The target is a bacterial DUF2255 family protein.

Target sequence: MDIVKLINSYRVHQIRAGEKHRFVDISIVEVNGRFFVRQYKFAKRSWYDAFIENPIGAIKCGETVIPIEAKVPNDKEQINRLVNRAFWKKYSLIYGLMRLGFNTKKHEASTLELISSSV

Starting nanobody, numbered sequentially rather than by an antibody scheme: QVQLQESGGGLVQPGGSLTLSCAASGYTSSIYLMGWFRQAPGKENEGVAAIWTGDGRTTYADSVKGRFTISRDNAKDTVYLRMNSLKPEDTAIYYCASIVRTPGGDGFDGYWGQGTQVTVSS

Here is the predicted structure of the unmutated complex.
Amino acid sequence: MDIVKLINSYRVHQIRAGEKHRFVDISIVEVNGRFFVRQYKFAKRSWYDAFIENPIGAIKCGETVIPIEAKVPNDKEQINRLVNRAFWKKYSLIYGLMRLGFNTKKHEASTLELISSSV
Amino acid sequence: QVQLQESGGGLVQPGGSLTLSCAASGYTSSIYLMGWFRQAPGKENEGVAAIWTGDGRTTYADSVKGRFTISRDNAKDTVYLRMNSLKPEDTAIYYCASIVRTPGGDGFDGYWGQGTQVTVSS
Repeated sequence: MDIVKLINSYRVHQIRAGEKHRFVDISIVEVNGRFFVRQYKFAKRSWYDAFIENPIGAIKCGETVIPIEAKVPNDKEQINRLVNRAFWKKYSLIYGLMRLGFNTKKHEASTLELISSSV
Repeated sequence: QVQLQESGGGLVQPGGSLTLSCAASGYTSSIYLMGWFRQAPGKENEGVAAIWTGDGRTTYADSVKGRFTISRDNAKDTVYLRMNSLKPEDTAIYYCASIVRTPGGDGFDGYWGQGTQVTVSS
């Protein structure tokens, strides 16, 4: 299975930390075969906090569940601009409005990379 | 689905005023945030003003603070952008946008209209 093609075939995704939580909606963007997610609501006890404690979880693409780990990327400082560009490309002018309405430094700081266990 | 229709654009002299409006229809109860962004030729998109549907909090780009005001009517389906002290630099296509709420996570989706032209020139 080509995981990259599967993820890119859906616009709407879900993510679940561990096995006990529910799937929640998430925006996934792609940079050269790598996948990234960010917070913008900054809710307490969120999917983000759960992944910081334990990186194991899953994403859901349509009905397909893909095991992943979500981790802070090793090259976070270098990749940040490309991740910004990927959000702009996917969401276009809507992302500009969102960036006006939330803490952009916290949003960018919340970047996690999704690493599939099946490549 | 949410549909958005902008109106109120036009030609205005420097120092003038103009009010844009944006009517939302469809599944408007899901709207989390409404606002305006603009696109001028040769420039990156710029968010202009936003209003949260829940608490009515507003925010503005630094370039328009003190000159522009976003508001939402009591029906919560229409937002307005009152633009005062207009400058040639405000010339752009102005788009209304809405961001719809997703339950529990940080996923989002959005809708925007066709845009309305604002031209500030002598």

All structures and binding outcomes here are computed predictions, with no affinity measurements behind them.

Trial 1 applies Gly105→Gln + Asp109→Glu + Gly110→Tyr to the binder's CDR3, with the starting design as the baseline. Gly105 hydrogen-bonds through its backbone to target Lys41, Asp109 forms a salt bridge with target Arg11, and Gly110 grazes target Ile94. The variant is predicted to bind far more weakly and has no reliable placement. Losing the glycines may crowd or stiffen the loop, but the replacements cannot be judged separately.

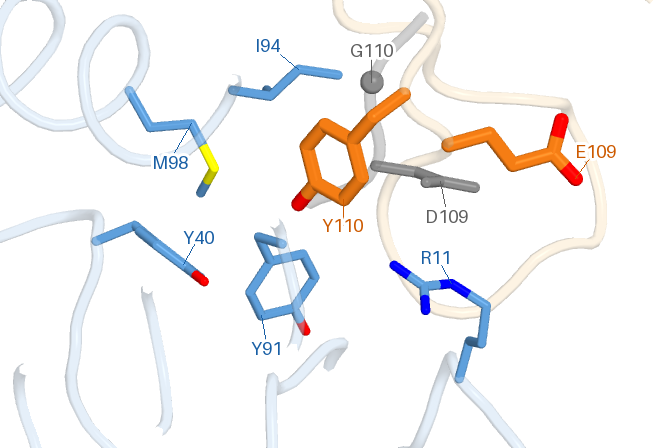
Gly110→Tyr and Asp109→Glu near target Arg11, Tyr91 and Ile94, with old side chains gray, new ones orange and target residues blue. Each close-up shows one of several predicted models, with close polar atoms joined by dashes; the description keeps to bonds found in a majority of the models.

Trial 2 is Gly107→His + Phe108→Met + Asp109→Trp. Gly107 makes backbone hydrogen bonds to target Asp25 and Tyr40. Phe108 bonds to target Ser27 and nestles among target Tyr40, Phe87, Tyr91, Tyr95 and Met98, while Asp109 pairs with target Arg11. The result is a poorer predicted binder, and the baseline stays. His107 bonds to target Ser27, Met108 lies against target Tyr40 and Phe102, and Trp109 meets target Val12. These contacts apparently do not repay the loss of Gly107's bonds, the salt bridge and most of the aromatic packing.

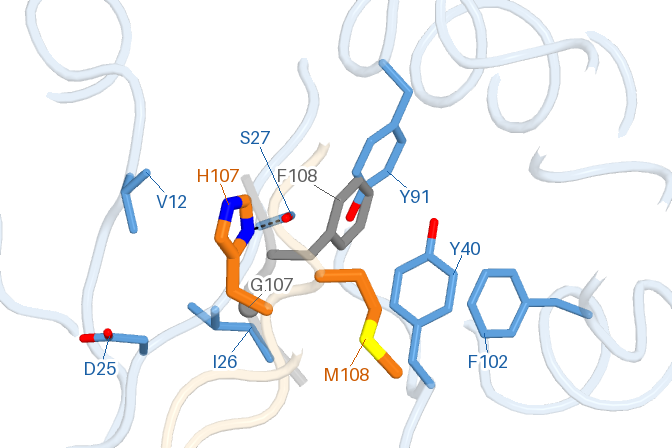
Phe108→Met and Gly107→His with target Asp25, Ser27, Tyr40, Tyr91 and Phe102.

Trial 3 tests Asp106→Arg. This CDR3 aspartate pairs backbone to backbone with target Asp25, and its side chain hydrogen-bonds to target Trp47 and the backbone of target Tyr40 and Lys41. Predicted binding is far weaker, with no dependable binding geometry. The site seems to need a compact hydrogen-bond acceptor, whereas arginine is a long, positive donor.

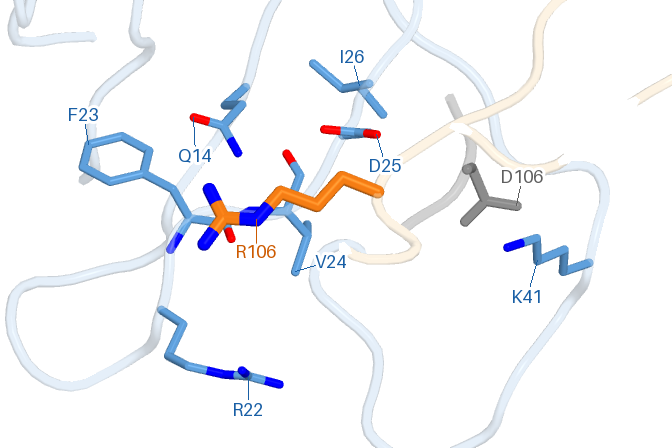
Asp106→Arg, overlaid on the baseline pose, near target Val24, Asp25 and Lys41.

Trial 4 combines Met34→Phe + Asp106→Ser. Met34 in CDR1 only brushes target Leu97, while Asp106 holds the bonds to target Tyr40, Lys41 and Trp47. This is a much poorer predicted binder, and its position on the target is uncertain. Serine probably cannot reproduce the carboxylate's network, though Phe34 could also disturb the nanobody's core.

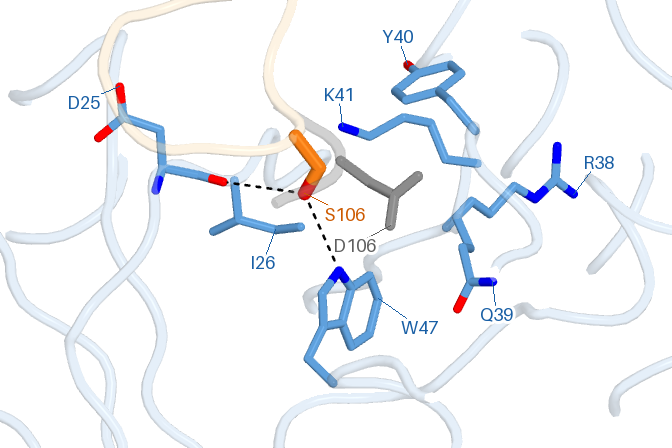
Asp106→Ser beside target Gln39, Tyr40, Lys41 and Trp47.

Trial 5 makes Leu33→Ser + Ile99→Leu. Leu33 in CDR1 rests on target Leu97, and Ile99 in CDR3 on target Ile94 and Met98, all in a hydrophobic helical stretch. The variant is predicted to bind more tightly and becomes the baseline. Ser33 keeps only marginal contact, but Leu99 now meets target Leu97. Binder Phe37 gains target Gly96 and Leu97, and binder Ala50 gains target Leu100. The helix may sit better against the framework, although neither replacement is tested alone.

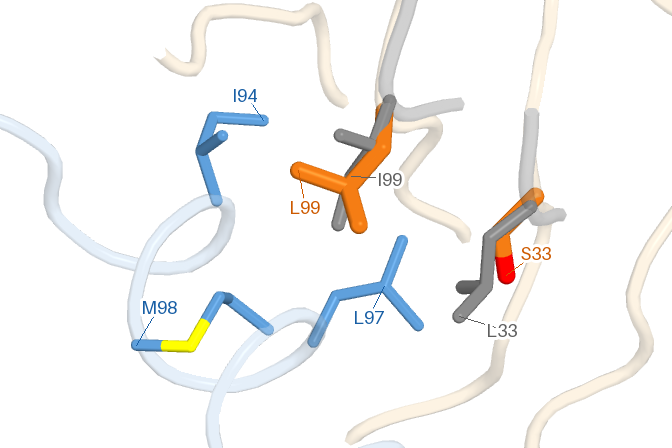
Ile99→Leu and Leu33→Ser with target Ile94, Leu97 and Met98.

Trial 6 is Thr59→Ser, at a CDR2 residue that now just skims target Leu100. This design is predicted to bind more weakly and is dropped. Ser59 contacts target Leu100 and hydrogen-bonds to its backbone, but binder Phe37 loses target Leu97 and binder Asn45 loses target Leu93. The new bond may come with a shift that costs more in framework packing.

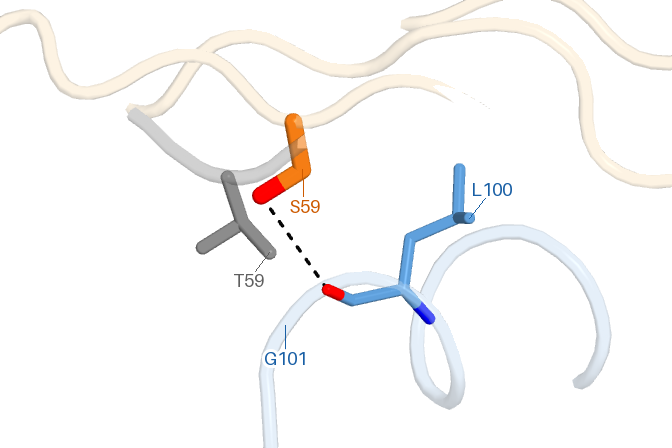
Thr59→Ser beside target Leu100 and Gly101.

Trial 7 pairs Asp106→Gly + Asp109→Glu. Asp106 bonds to target Tyr40, Lys41 and Trp47, and Asp109 touches target Val12 while forming its salt bridge to target Arg11. A far poorer predicted binder results, with no trustworthy model of the complex. Glycine removes the side-chain bonds at position 106 altogether, a likely cause, though the longer acid at 109 may contribute.

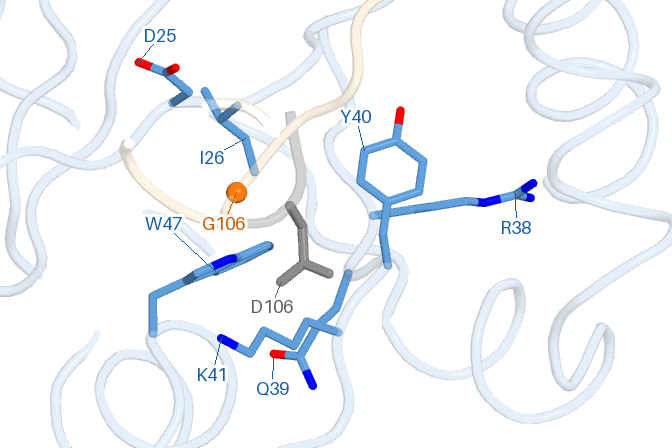
Asp106→Gly near target Asp25, Tyr40, Lys41 and Trp47.

Trial 8 tests Gly110→Asn, where the glycine makes only glancing contact with target Ile94. The variant is predicted to bind much more weakly and cannot be placed reliably. So slight a contact does not explain this. The loop may need glycine's backbone freedom here, or lack room for a side chain, which would also fit Tyr110 in trial 1.

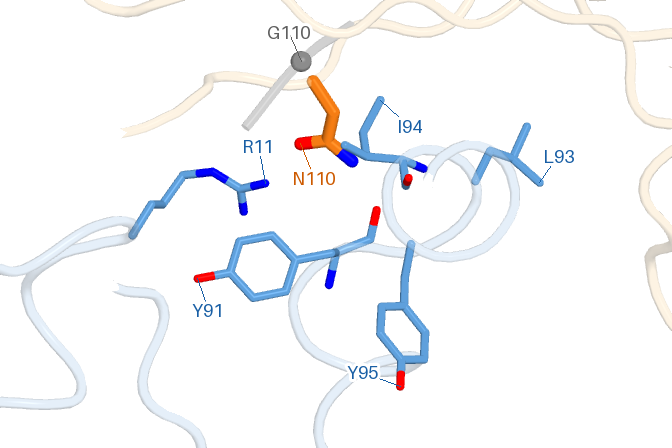
Gly110→Asn, overlaid on the baseline pose, near target Tyr91, Leu93 and Ile94.

Trial 9 makes Arg101→Leu, at a CDR3 position with no consistent target contact. It yields a better predicted binder, which takes over as the baseline. Leu101 lies against target Tyr40 and Phe102, and binder Phe108 adds contacts with target Ile94 and Met98. Leucine probably covers this aromatic patch better than a flexible, charged arginine can.

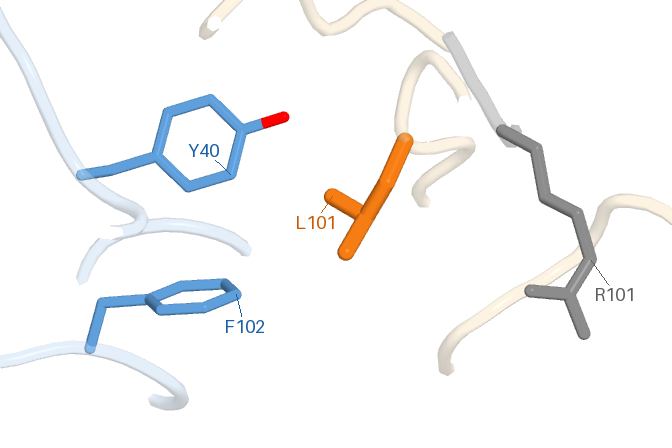
Arg101→Leu with target Tyr40 and Phe102.

Trial 10 changes CDR1 with Ser30→Gly + Ile31→Val + Ser33→Leu. Ser30 and Ile31 have no lasting contact with the target, and Ser33 grazes target Leu97. The design is predicted to bind more tightly, so it is the new baseline. Leu33 again rests on target Leu97, Gly30 and Val31 remain off the interface, and binder Trp52 loses its packing against target Gly101. Restored hydrophobic contact is a plausible reason, but indirect effects from positions 30 and 31 cannot be excluded.

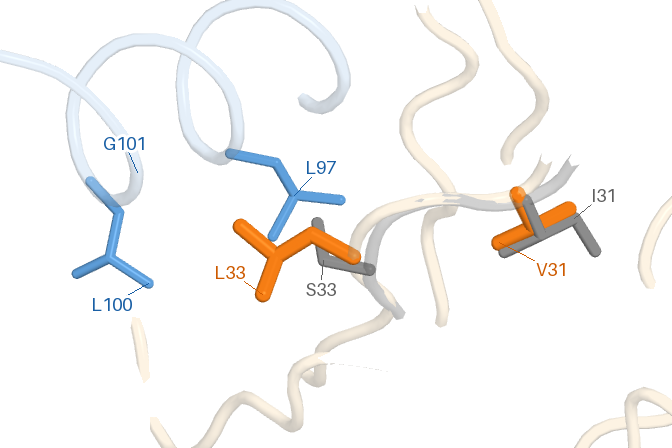
Ser33→Leu and Ile31→Val with target Leu97, Leu100 and Gly101.

Trial 11 is Gly105→Leu, at the residue whose backbone bonds to target Lys41. Predicted binding becomes far weaker, and the binder finds no well-defined position. As with Gln105 in trial 1, a side chain may obstruct the turn that presents neighboring Asp106 to the target.

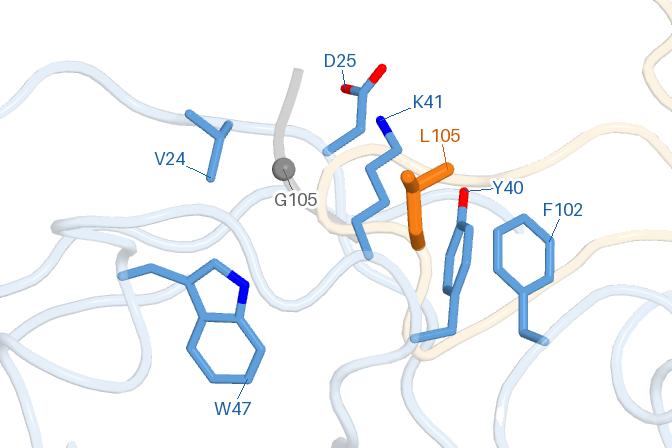
Gly105→Leu, overlaid on the baseline pose, near target Asp25, Tyr40 and Lys41.

Trial 12 combines Pro103→Leu + Phe108→Leu. Pro103 in CDR3 lightly touches target Asp25 and Lys41, and Phe108 fills the pocket lined by target Tyr40, Phe87, Tyr91, Ile94, Tyr95 and Met98. The variant is a poorer predicted binder and is set aside. Leu103 gains a backbone bond to target Asp25, and Leu108 keeps the pocket contacts except Ile94. However, binder Leu101 leaves target Tyr40 and Phe102, and binder Asp109 loses its salt bridge. Either the smaller pocket residue or the missing proline could have shifted the loop.

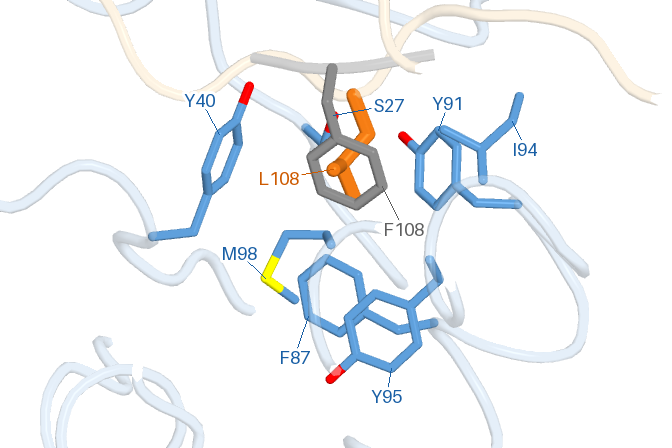
Phe108→Leu among target Tyr40, Phe87, Tyr91, Ile94, Tyr95 and Met98.

Trial 13 applies Met34→Tyr + Phe108→Tyr + Asp109→Glu. Met34 brushes target Leu97, Phe108 occupies the aromatic pocket, and Asp109 pairs with target Arg11 and touches target Tyr91. This combination is predicted to bind far more weakly, with no credible placement. The pocket may not accommodate a hydroxyl, but the bulkier residue at 34 and the longer acid at 109 are also suspects.

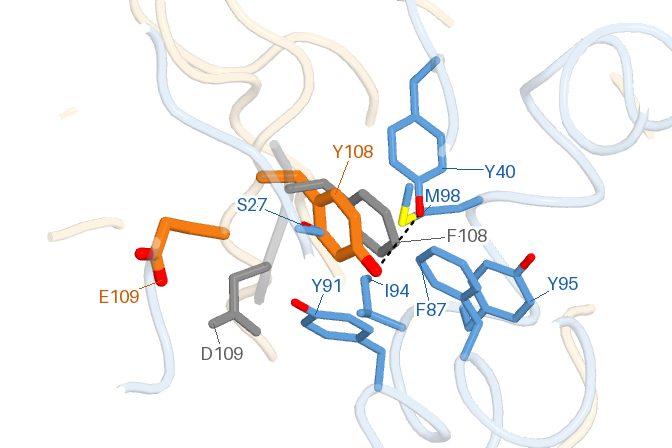
Phe108→Tyr and Asp109→Glu with target Tyr40, Phe87, Tyr91 and Tyr95.

Trial 14 makes Gly104→Tyr + Asp106→Ile. Gly104 in CDR3 skims target Asp25 and Lys41, and Asp106 bonds to target Asp25, Tyr40, Lys41 and Trp47. The outcome is a much poorer predicted binder. Tyr104 only grazes target Arg22 and Val24, and Ile106 retains just a contact with target Trp47. Binder Thr102 and Gly105 lose their bonds to target Lys41, and binder Gly107 its bond to target Asp25. A nonpolar residue at 106 probably cannot hold this network together, though Tyr104 may also distort the turn.

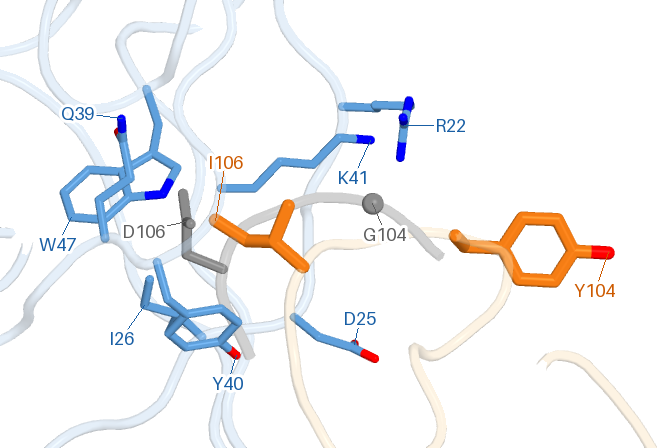
Asp106→Ile and Gly104→Tyr near target Arg22, Asp25, Lys41 and Trp47.

Trial 15 is Asp106→Thr + Phe108→Tyr + Asp109→Glu, changing the residues that engage the target's Tyr40–Lys41 backbone, aromatic pocket and Arg11, respectively. Binding is predicted to be far weaker, and the modelled arrangement is unreliable. Threonine lacks aspartate's charge and reach, but the other replacements also appear in trial 13, so it cannot be singled out.

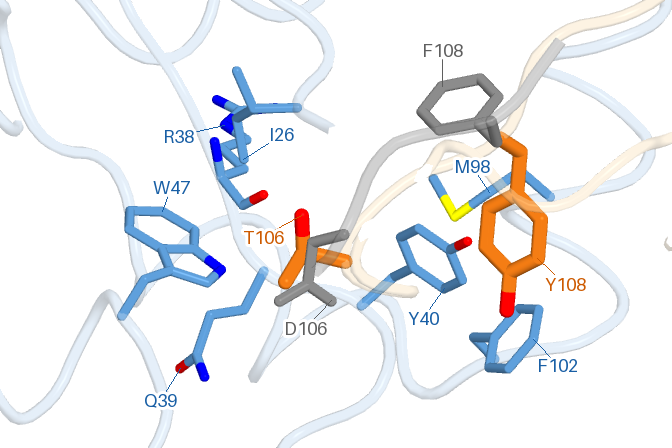
Asp106→Thr and Phe108→Tyr, overlaid on the baseline pose, near target Tyr40, Trp47 and Met98.

Trial 16 tests Leu33→Arg + Leu99→Val. Both leucines rest on target Leu97, and Leu99 also meets target Met98. The pair gives a far poorer predicted binder. Arg33 still touches target Leu97 and bonds to its backbone, while Val99 contacts target Ile94, Leu97 and Met98. Binder Tyr32 and Leu101 both lose target Phe102. A charge against this hydrophobic surface, or valine's shorter reach, may be responsible, though the contacts hardly explain so large a drop.

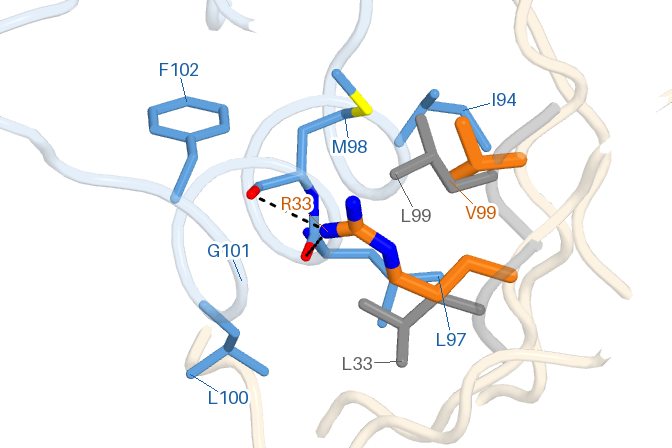
Leu99→Val and Leu33→Arg with target Ile94, Leu97, Met98 and Phe102.

Trial 17 combines Leu33→Met + Trp52→Tyr + Gly107→Lys. Leu33 lies on target Leu97, Trp52 in CDR2 grazes target Leu100 and Gly101, and Gly107 makes backbone bonds to target Asp25 and Tyr40. The variant is predicted to bind much more weakly, leaving the baseline unchanged. Met33 moves to target Gly101, whose backbone gains a bond from Tyr52. Lys107 touches target Asp25 and Ile26 but, like His107 in trial 2, lacks the glycine's bonds. That loss is a likely contributor, though it is not isolated.

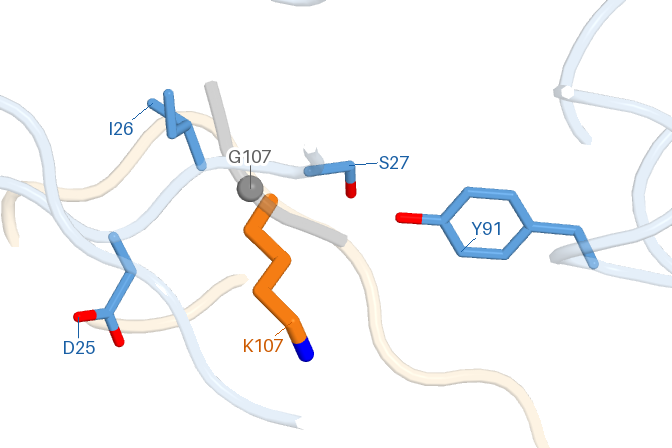
Gly107→Lys beside target Asp25, Ile26, Ser27 and Tyr91.

The best design is the baseline from trial 10, which carries Ser30→Gly + Ile31→Val + Ile99→Leu + Arg101→Leu, with position 33 back at leucine. It is predicted to bind far more tightly than the starting design, and its interface is modelled with confidence.

Final sequence: QVQLQESGGGLVQPGGSLTLSCAASGYTSGVYLMGWFRQAPGKENEGVAAIWTGDGRTTYADSVKGRFTISRDNAKDTVYLRMNSLKPEDTAIYYCASLVLTPGGDGFDGYWGQGTQVTVSS

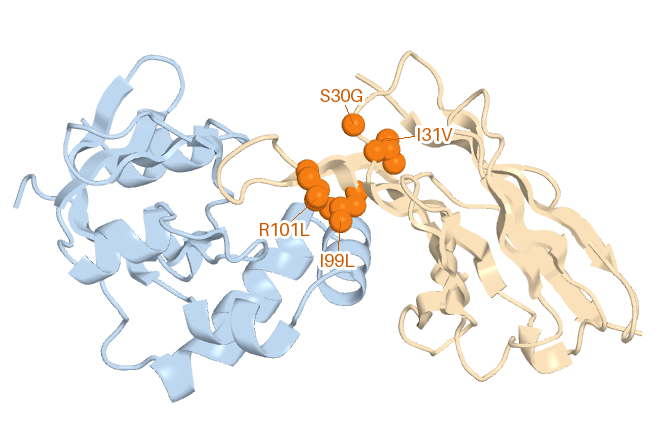
The final complex, with the target pale blue, the binder pale orange and side chains that differ from the start as orange spheres.

The predictions favor a binder that preserves the CDR3 anchors. Binder Asp106 supplies a short acidic side chain for target Trp47 and the Tyr40–Lys41 backbone, and every variant replacing it is a far poorer predicted binder. Binder Phe108 suits the pocket formed by target Tyr40, Phe87, Tyr91 and Tyr95, and binder Asp109 complements target Arg11, although neither is changed alone. Glycine is favored at binder positions 105 and 110, and probably at 107, where the backbone pairs with target Asp25.

Around these anchors, the predictions favor hydrophobic coverage. Binder Leu101 covers target Tyr40 and Phe102, while binder Leu33, Leu99, Phe37 and Trp112 together cover the target stretch from Leu93 to Met98. Threonine is preferred to serine at binder position 59, beside target Leu100. The changes to avoid are side chains at those glycines, loss of the carboxylate at 106, charge against the hydrophobic patches, and new hydrogen bonds that come at the expense of existing packing.